# Fitting an antibody to the helices of an HPt domain

How can an antibody grip a helical surface where hydrophobic side chains lie beside arginines, histidines and acids? It has to cover the greasy parts without leaving polar groups stranded. The target here is an HPt domain-containing protein from Rhodobacterales, and the binder is an antibody Fv.

Target sequence: MTDYAEKVLQIRHRFLANLEQRLGGIEAEIRRVEQGAPGAAADLHLALHDLTGNAAMLGLDEMTAEARRGLAVLEGGRLEAEAGRAAALDDIRASVARLLELKK

Starting design: VH: EVQLVESGGGLVQPGGSLRLSCAASGFTISDYGIHWVRQAPGKGLEWVASINLEYDITSYADSVKGRFTISADTSKNTAYLQMNSLRAEDTAVYYCARTSYPYFGLVIRFPYWGQGTLVTVSS VL: DIQMTQSPSSLSASVGDRVTITCRASQSIGNNLAWYQQKPGKAPKLLIYSARYLLSGVPSRFSGSRSGTDFTLTISSLQPEDFATYYCQQAGFIGEPSTFGQGTKVEIK

Structure prediction before any mutation:
Amino acid sequence: MTDYAEKVLQIRHRFLANLEQRLGGIEAEIRRVEQGAPGAAADLHLALHDLTGNAAMLGLDEMTAEARRGLAVLEGGRLEAEAGRAAALDDIRASVARLLELKK
Amino acid sequence: EVQLVESGGGLVQPGGSLRLSCAASGFTISDYGIHWVRQAPGKGLEWVASINLEYDITSYADSVKGRFTISADTSKNTAYLQMNSLRAEDTAVYYCARTSYPYFGLVIRFPYWGQGTLVTVSS
Amino acid sequence: DIQMTQSPSSLSASVGDRVTITCRASQSIGNNLAWYQQKPGKAPKLLIYSARYLLSGVPSRFSGSRSGTDFTLTISSLQPEDFATYYCQQAGFIGEPSTFGQGTKVEIK
Repeated sequence: MTDYAEKVLQIRHRFLANLEQRLGGIEAEIRRVEQGAPGAAADLHLALHDLTGNAAMLGLDEMTAEARRGLAVLEGGRLEAEAGRAAALDDIRASVARLLELKK
Repeated sequence: EVQLVESGGGLVQPGGSLRLSCAASGFTISDYGIHWVRQAPGKGLEWVASINLEYDITSYADSVKGRFTISADTSKNTAYLQMNSLRAEDTAVYYCARTSYPYFGLVIRFPYWGQGTLVTVSS
Repeated sequence: DIQMTQSPSSLSASVGDRVTITCRASQSIGNNLAWYQQKPGKAPKLLIYSARYLLSGVPSRFSGSRSGTDFTLTISSLQPEDFATYYCQQAGFIGEPSTFGQGTKVEIK
């Protein structure tokens, strides 16, 4: 087959090999949101959006679906009001935990 | 704090060569994509070249293919653009830019830019 | 290569005006579009990613939208610091070329 298909498989392999480190970065953004850091919610959204898009491009369907569930929490506006923010962040953490389990 | 500092610009005659440097701090270049984007005087932005050390991928705009080579030295946390066979139309401010966080930035966009370095190709 | 056509090339507006800039992709790019602001003598600054999401620290008067291959940047109430040239970018994917629109210069009267 083509060099392009081989390159995509190499990217997928490296993506999965470093997934735990990448998810650790998302956990750090969750902590920044909890601490009220300026812009943290937007930074968390960017991180989850990129994770979702990367997983989709690489054909990682289960990971895409799980990342999209976490992203939907943010896009539902649940972090905008202080009431319910902690529960919303816990829902995002649960998605991260499930993403780590999918790697195993 | 993320910083990118370009250097190595200057005046060069047509057919000459020049090497630009992009010194990075506040992040490790092997974890991100580094790109060169140029802007001719009074003109818009033109993407030139990219290197991603994590995925071992380089790419070039058609206008510079075969003449420019992008590389990196991880021990110095620095990317380079070797420009050979320079032409008048290569005259521009050259910016280096870093891709998005988190790691594994497969979609290319540039939240961080250097200050630019001017390359003038003239007799 | 995907071509990005921006319009208008320039415009003049007053403080408080609603400003709209359009970018059209030559083929479908989904939401893979970014917007940049560039002030004279400065590097570009990323404002919007994935067609509609604001980067951290970008004022809420900026917004982006998509309809098919047409993308719009809107400034709801123009401020003096918004005098700049704006570029759209087909963000591309790793290993592929990325392309910018020609730019839209916004002048404040």

Numbering is sequential along each chain, and binder residues are marked heavy-chain or light-chain. All structures and outcomes come from a prediction model, and real binding may differ. Each variant is compared with the baseline, the best design so far.

## Heavy-chain Gly105 to Asp

Q: Is complex formation favoured or disfavoured by heavy-chain Gly105 to Asp?

A: Neither, in the prediction. Both residues only graze target Asn54 from CDR-H3, so the acid finds no partner. The baseline stays.

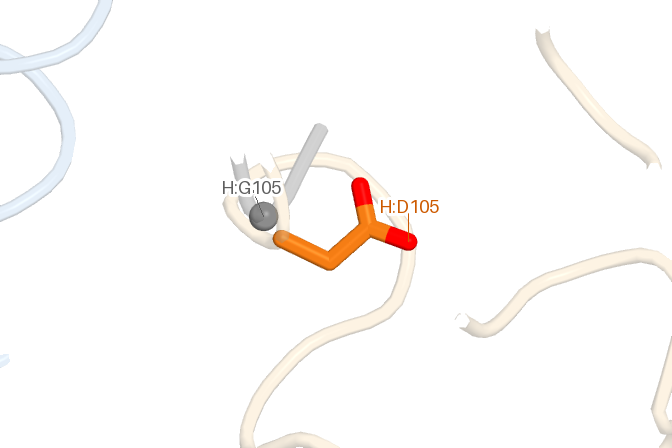
Heavy-chain Gly105 to Asp, old residue gray and new orange, with no target residue (blue in other close-ups) near enough to draw. Each close-up shows one of several predicted models, with close polar atoms joined by dashes; only those that persist from model to model count as bonds in the text.

## Heavy-chain Tyr101 to Leu and Leu106 to Ala

Q: What consequence do heavy-chain Tyr101 to Leu and Leu106 to Ala have?

A: Predicted binding weakens. In CDR-H3, the tyrosine rests on target Gly25 and the leucine on Ile11, Asn54 and Leu58. The variant cannot be placed reliably; lost hydrophobic cover may be why, but neither edit can be blamed individually. Both are dropped.

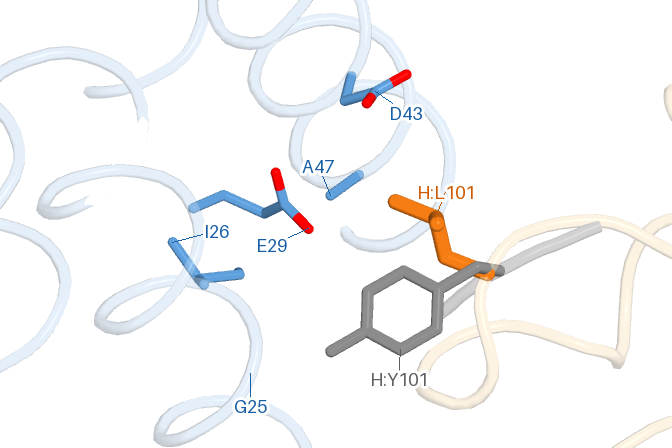
Heavy-chain Tyr101 to Leu near target Gly25, Glu29 and Ala47.

## Heavy-chain Arg109 to Ser

Q: Is the heavy-chain Arg109 to Ser variant a poorer binder than the baseline?

A: Yes, it is predicted to be poorer. This CDR-H3 arginine forms a salt bridge with target Asp50. Serine is short and uncharged, which probably matters, though the variant's pose is too uncertain to interpret. Arginine stays.

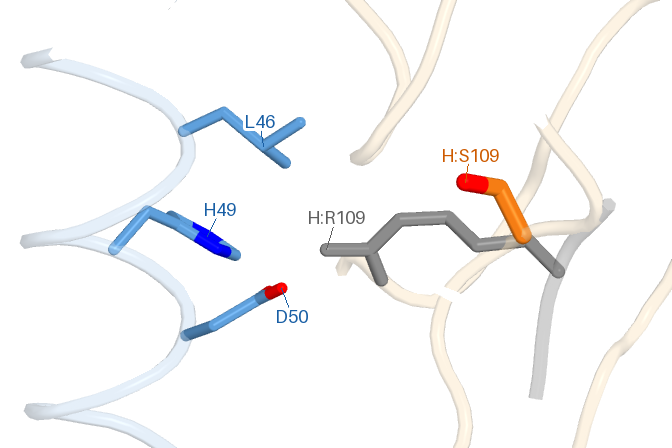
Heavy-chain Arg109 to Ser, overlaid on the earlier pose, near target His49 and Asp50.

## Heavy-chain Asp56 to Ser

Q: Does heavy-chain Asp56 to Ser favour or disfavour the complex?

A: Computed formation is essentially unaffected. The CDR-H2 aspartate only brushes target Arg14, and serine makes no lasting contact, so there seems little to lose. The baseline stands.

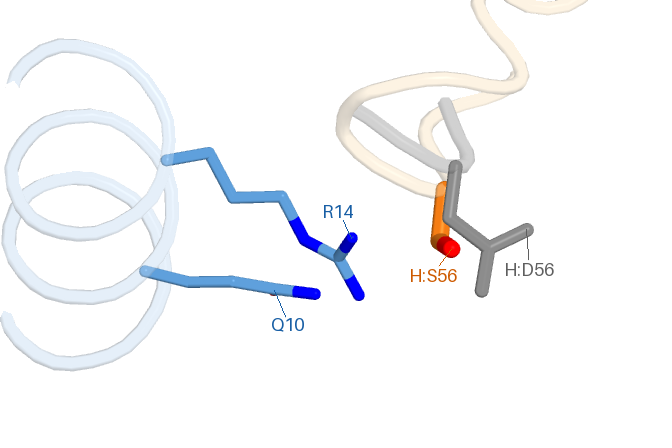
Heavy-chain Asp56 to Ser near target Gln10 and Arg14.

## Heavy-chain Ser100 to Gln and Phe104 to Thr

Q: How do heavy-chain Ser100 to Gln and Phe104 to Thr affect binding?

A: Expected binding hardly changes. Threonine gives up the phenylalanine's packing on target Phe15 and Arg22 and its backbone hydrogen bond to Asn54. Glutamine reaches target Leu46, where serine merely skimmed Asp50, and light-chain Ser56 gains a hydrogen bond to target Asp43. Gains may offset losses; neither edit is kept.

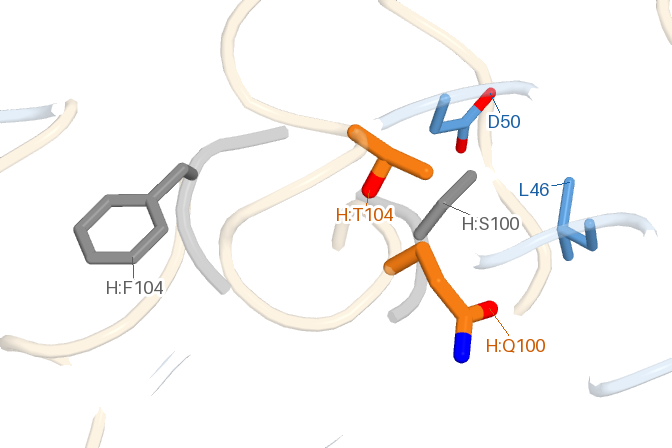
Heavy-chain Ser100 to Gln and Phe104 to Thr near target Leu46 and Asp50, with the old binder overlaid on the new pose.

## Heavy-chain Glu54 to Asp and Ile108 to Leu

Q: Do heavy-chain Glu54 to Asp and Ile108 to Leu make a poorer binder?

A: No, a better one is predicted. The shorter CDR-H2 acid keeps the backbone hydrogen bond to target Arg14, adding a hydrogen bond to Asn18 and a salt bridge with Arg22. Neither residue at heavy-chain 108 touches the target steadily. The contacts point to aspartate, but the edits are not tested apart. Both enter the baseline.

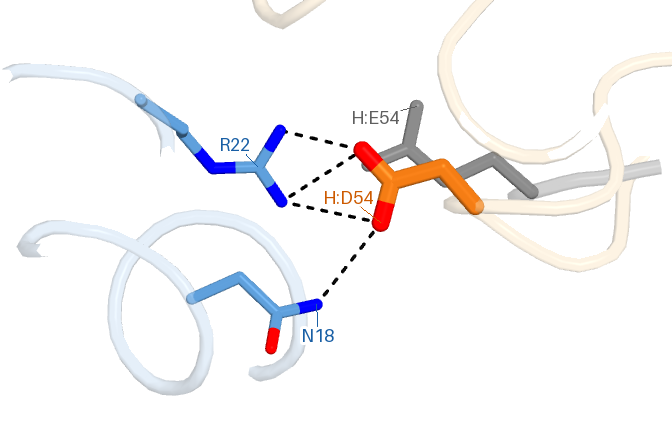
Heavy-chain Glu54 to Asp beside target Asn18 and Arg22.

## Heavy-chain Tyr101 to Gly

Q: Is complex formation helped or hindered by heavy-chain Tyr101 to Gly?

A: Neither, according to the model. The ring now lies on target Glu29 and Ala47, and glycine loses that packing. The contacts do not explain why this costs so little. Tyrosine is retained.

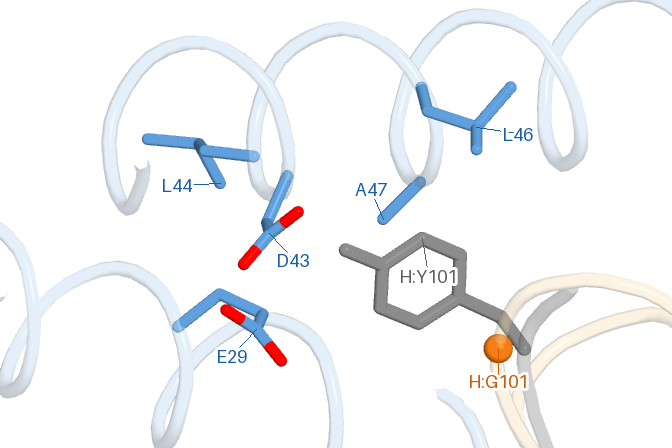
Heavy-chain Tyr101 to Gly near target Glu29, Leu46 and Ala47.

## Heavy-chain Phe104 to Leu

Q: What does heavy-chain Phe104 to Leu do to binding?

A: Predicted binding becomes much stronger. Phenylalanine touches target Phe15, Arg22, Ile26, Asp50 and Leu51, while leucine settles on Asp50 and Leu51. Heavy-chain Tyr101 gains a hydrogen bond to target Glu29, and light-chain Tyr49 one to the target Leu46 backbone. A smaller hydrophobic group may let the surrounding residues seat better. Leucine joins the baseline.

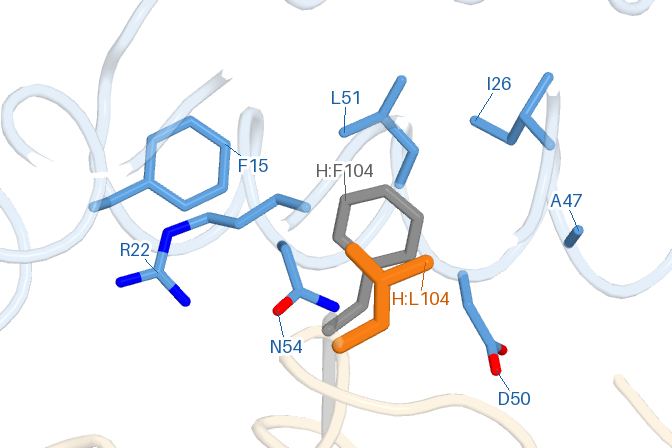
Heavy-chain Phe104 to Leu among target Phe15, Arg22, Asp50 and Leu51.

## Heavy-chain Tyr103 to Trp and light-chain Tyr53 to Lys

Q: Is the variant with heavy-chain Tyr103 to Trp and light-chain Tyr53 to Lys a poorer binder?

A: Yes, far poorer in the prediction. Tryptophan keeps hold of target Arg22 but trades Gln21 for Gly25. In CDR-L2, lysine swaps a hydrogen bond to target Glu75 for a salt bridge and leaves His45 for His49. Light-chain Tyr49 also loses target His45. Either edit could be responsible, and both are discarded.

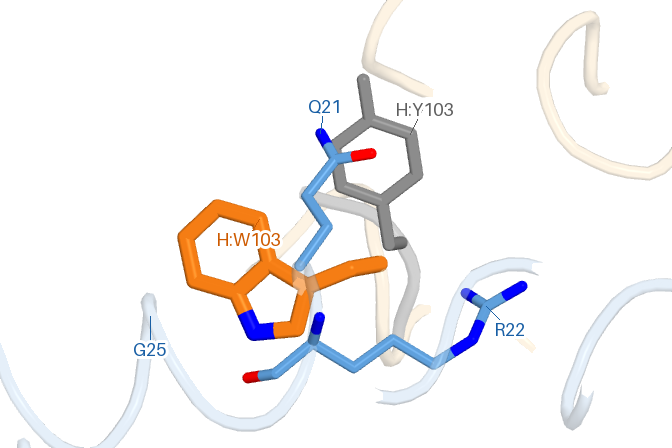
Heavy-chain Tyr103 to Trp beside target Gln21, Arg22 and Gly25.

## Heavy-chain Arg109 to Ile

Q: Is the complex favoured or disfavoured by heavy-chain Arg109 to Ile?

A: Strongly disfavoured, the model predicts. Isoleucine only brushes target His49, and the Asp50 salt bridge disappears, as does that between heavy-chain Asp54 and target Arg22. Heavy-chain Ser100 picks up a hydrogen bond to target Asp50, apparently a poor substitute for a positive charge. Arginine stays.

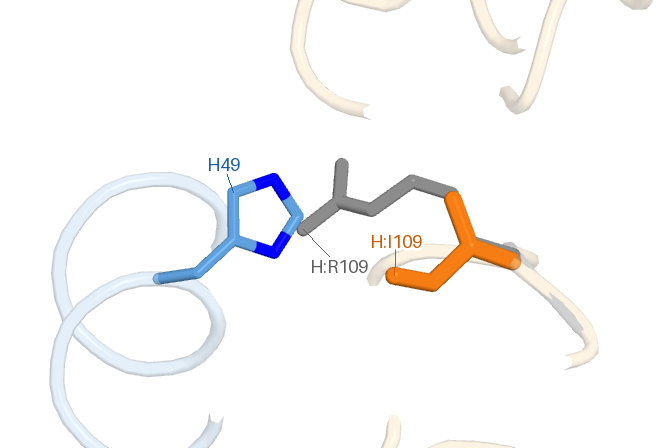
Heavy-chain Arg109 to Ile near target His49, with the old binder overlaid on the new pose.

## Light-chain Tyr53 to Leu

Q: What consequence does light-chain Tyr53 to Leu have?

A: Modelled binding becomes weaker. Leucine packs against target His45 and His49 but cannot make the tyrosine's hydrogen bond to Glu75. As in the lysine variant, light-chain Tyr49 loses target His45, suggesting that the tyrosines work together. The edit is dropped.

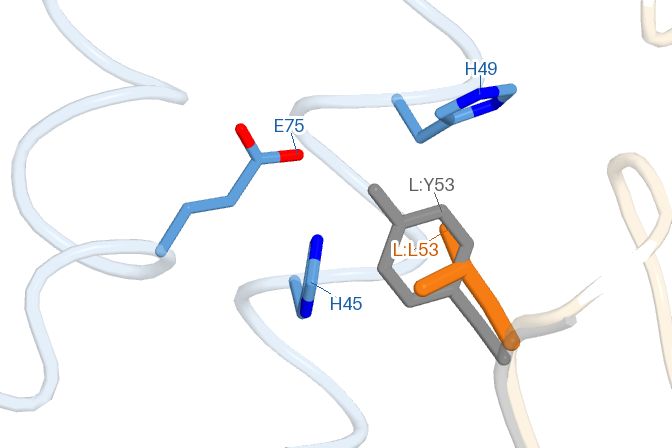
Light-chain Tyr53 to Leu near target His45, His49 and Glu75.

## Heavy-chain Leu104 to Ser

Q: Does heavy-chain Leu104 to Ser give a poorer binder?

A: Yes, a much poorer one is expected. Packing on target Asp50 and Leu51 gives way to glancing contacts, and heavy-chain Tyr101 loses target Glu29. Serine probably leaves this spot underfilled. Threonine was tolerated, but alongside another edit and against the phenylalanine baseline. Leucine remains.

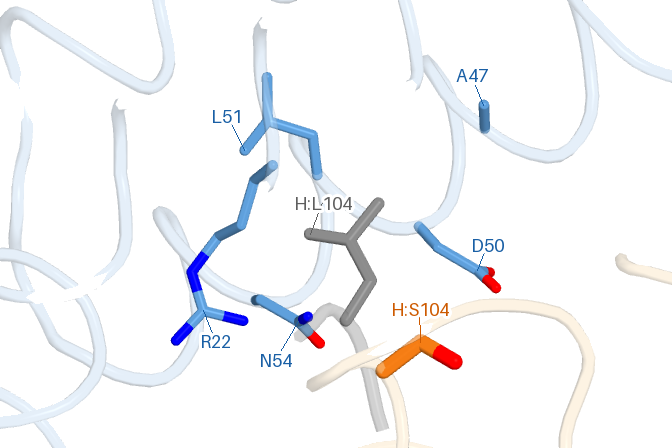
Heavy-chain Leu104 to Ser near target Asp50, Leu51 and Asn54.

## Light-chain Gly95 to Leu

Q: Does light-chain Gly95 to Leu favour or disfavour complex formation?

A: It is predicted to favour it. Glycine makes no stable contact from CDR-L3, whereas leucine lies against target Tyr4, Lys7 and Ile11. Light-chain Phe93 also reaches target Leu58. Covering more nonpolar surface likely explains the gain, and the edit is carried forward.

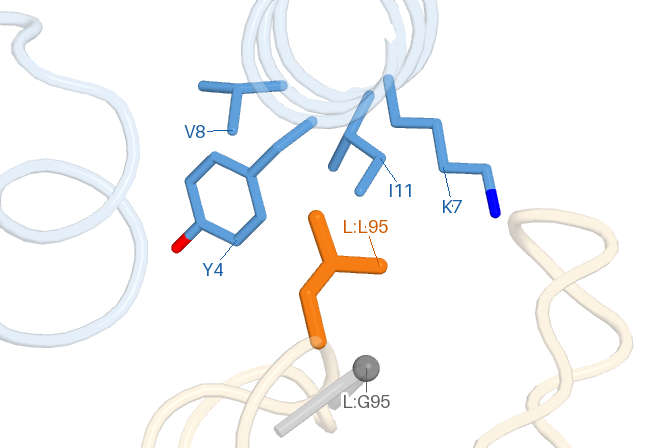
Light-chain Gly95 to Leu against target Tyr4, Lys7, Val8 and Ile11.

## Heavy-chain Tyr101 to Arg

Q: How does heavy-chain Tyr101 to Arg affect binding?

A: Computed binding weakens. Arginine turns the hydrogen bond to target Glu29 into a salt bridge, but loses packing on Gly25 and Leu46 and a hydrogen bond to the Asp43 backbone. Since glycine was tolerated earlier, the ring may matter more in this baseline, or arginine may simply fit badly. Tyrosine stays.

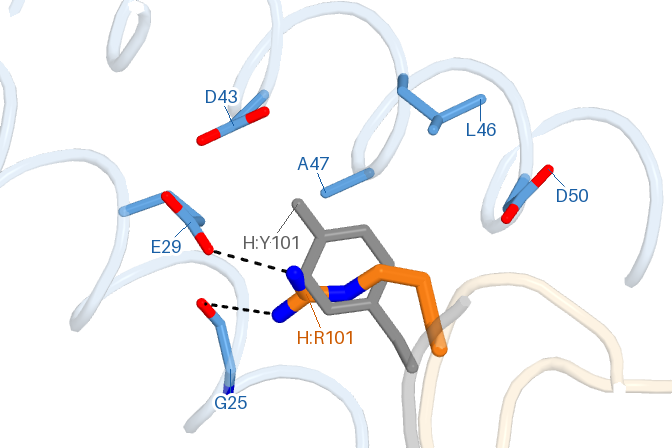
Heavy-chain Tyr101 to Arg near target Gly25, Glu29, Asp43 and Leu46.

## Light-chain Tyr49 to Ile

Q: Is the light-chain Tyr49 to Ile variant poorer than the baseline?

A: Yes, it is modelled as a poorer binder. This framework tyrosine packs on target His45, Leu46 and His49, hydrogen bonding to His45 and the Leu46 backbone. Isoleucine keeps only His49, presumably lacking the reach and hydroxyl, and light-chain Tyr53 loses target Glu75. The baseline holds.

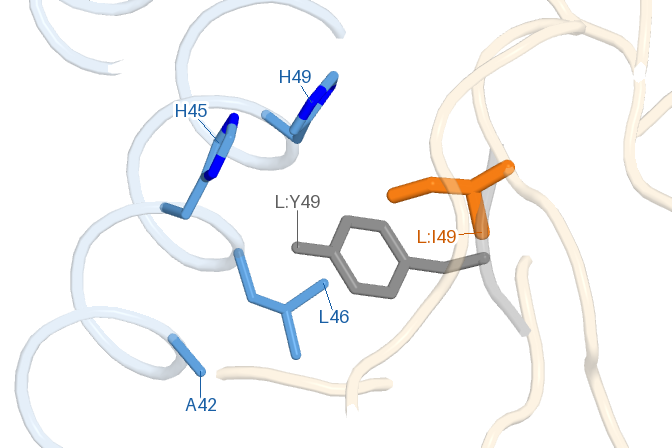
Light-chain Tyr49 to Ile beside target His45, Leu46 and His49.

## What this target wants

The best design carries heavy-chain Glu54 to Asp, Phe104 to Leu and Ile108 to Leu, plus light-chain Gly95 to Leu. It is predicted to bind far better than the start, with a confidently modelled interface.

Final design: VH: EVQLVESGGGLVQPGGSLRLSCAASGFTISDYGIHWVRQAPGKGLEWVASINLDYDITSYADSVKGRFTISADTSKNTAYLQMNSLRAEDTAVYYCARTSYPYLGLVLRFPYWGQGTLVTVSS VL: DIQMTQSPSSLSASVGDRVTITCRASQSIGNNLAWYQQKPGKAPKLLIYSARYLLSGVPSRFSGSRSGTDFTLTISSLQPEDFATYYCQQAGFILEPSTFGQGTKVEIK

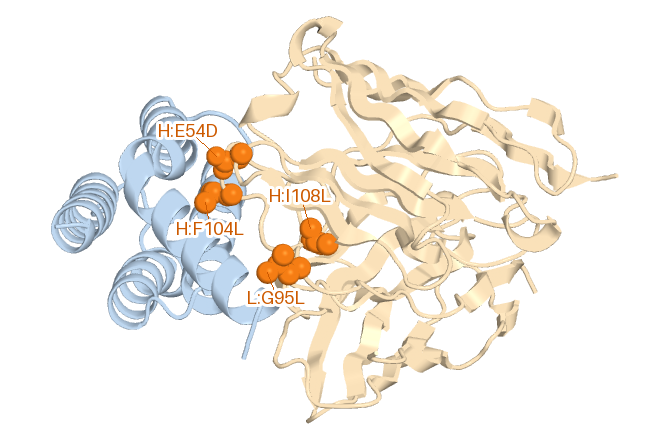
The final complex, target pale blue and binder pale orange, with changed side chains as orange spheres.

The predictions favour leucine at heavy-chain 104, against target Leu51, and at light-chain 95, on the patch around target Ile11 that heavy-chain Tyr55 and Leu106 also cover. They favour heavy-chain Arg109 opposite target Asp50 and, less certainly, heavy-chain Asp54 opposite target Arg22. Light-chain 49 and 53 do best as tyrosines, combining packing with hydrogen bonds around target His45 and Glu75.

They argue against removing the charge at heavy-chain 109, placing phenylalanine or serine at heavy-chain 104, and trading well-seated tyrosines for aliphatic side chains or a new salt bridge.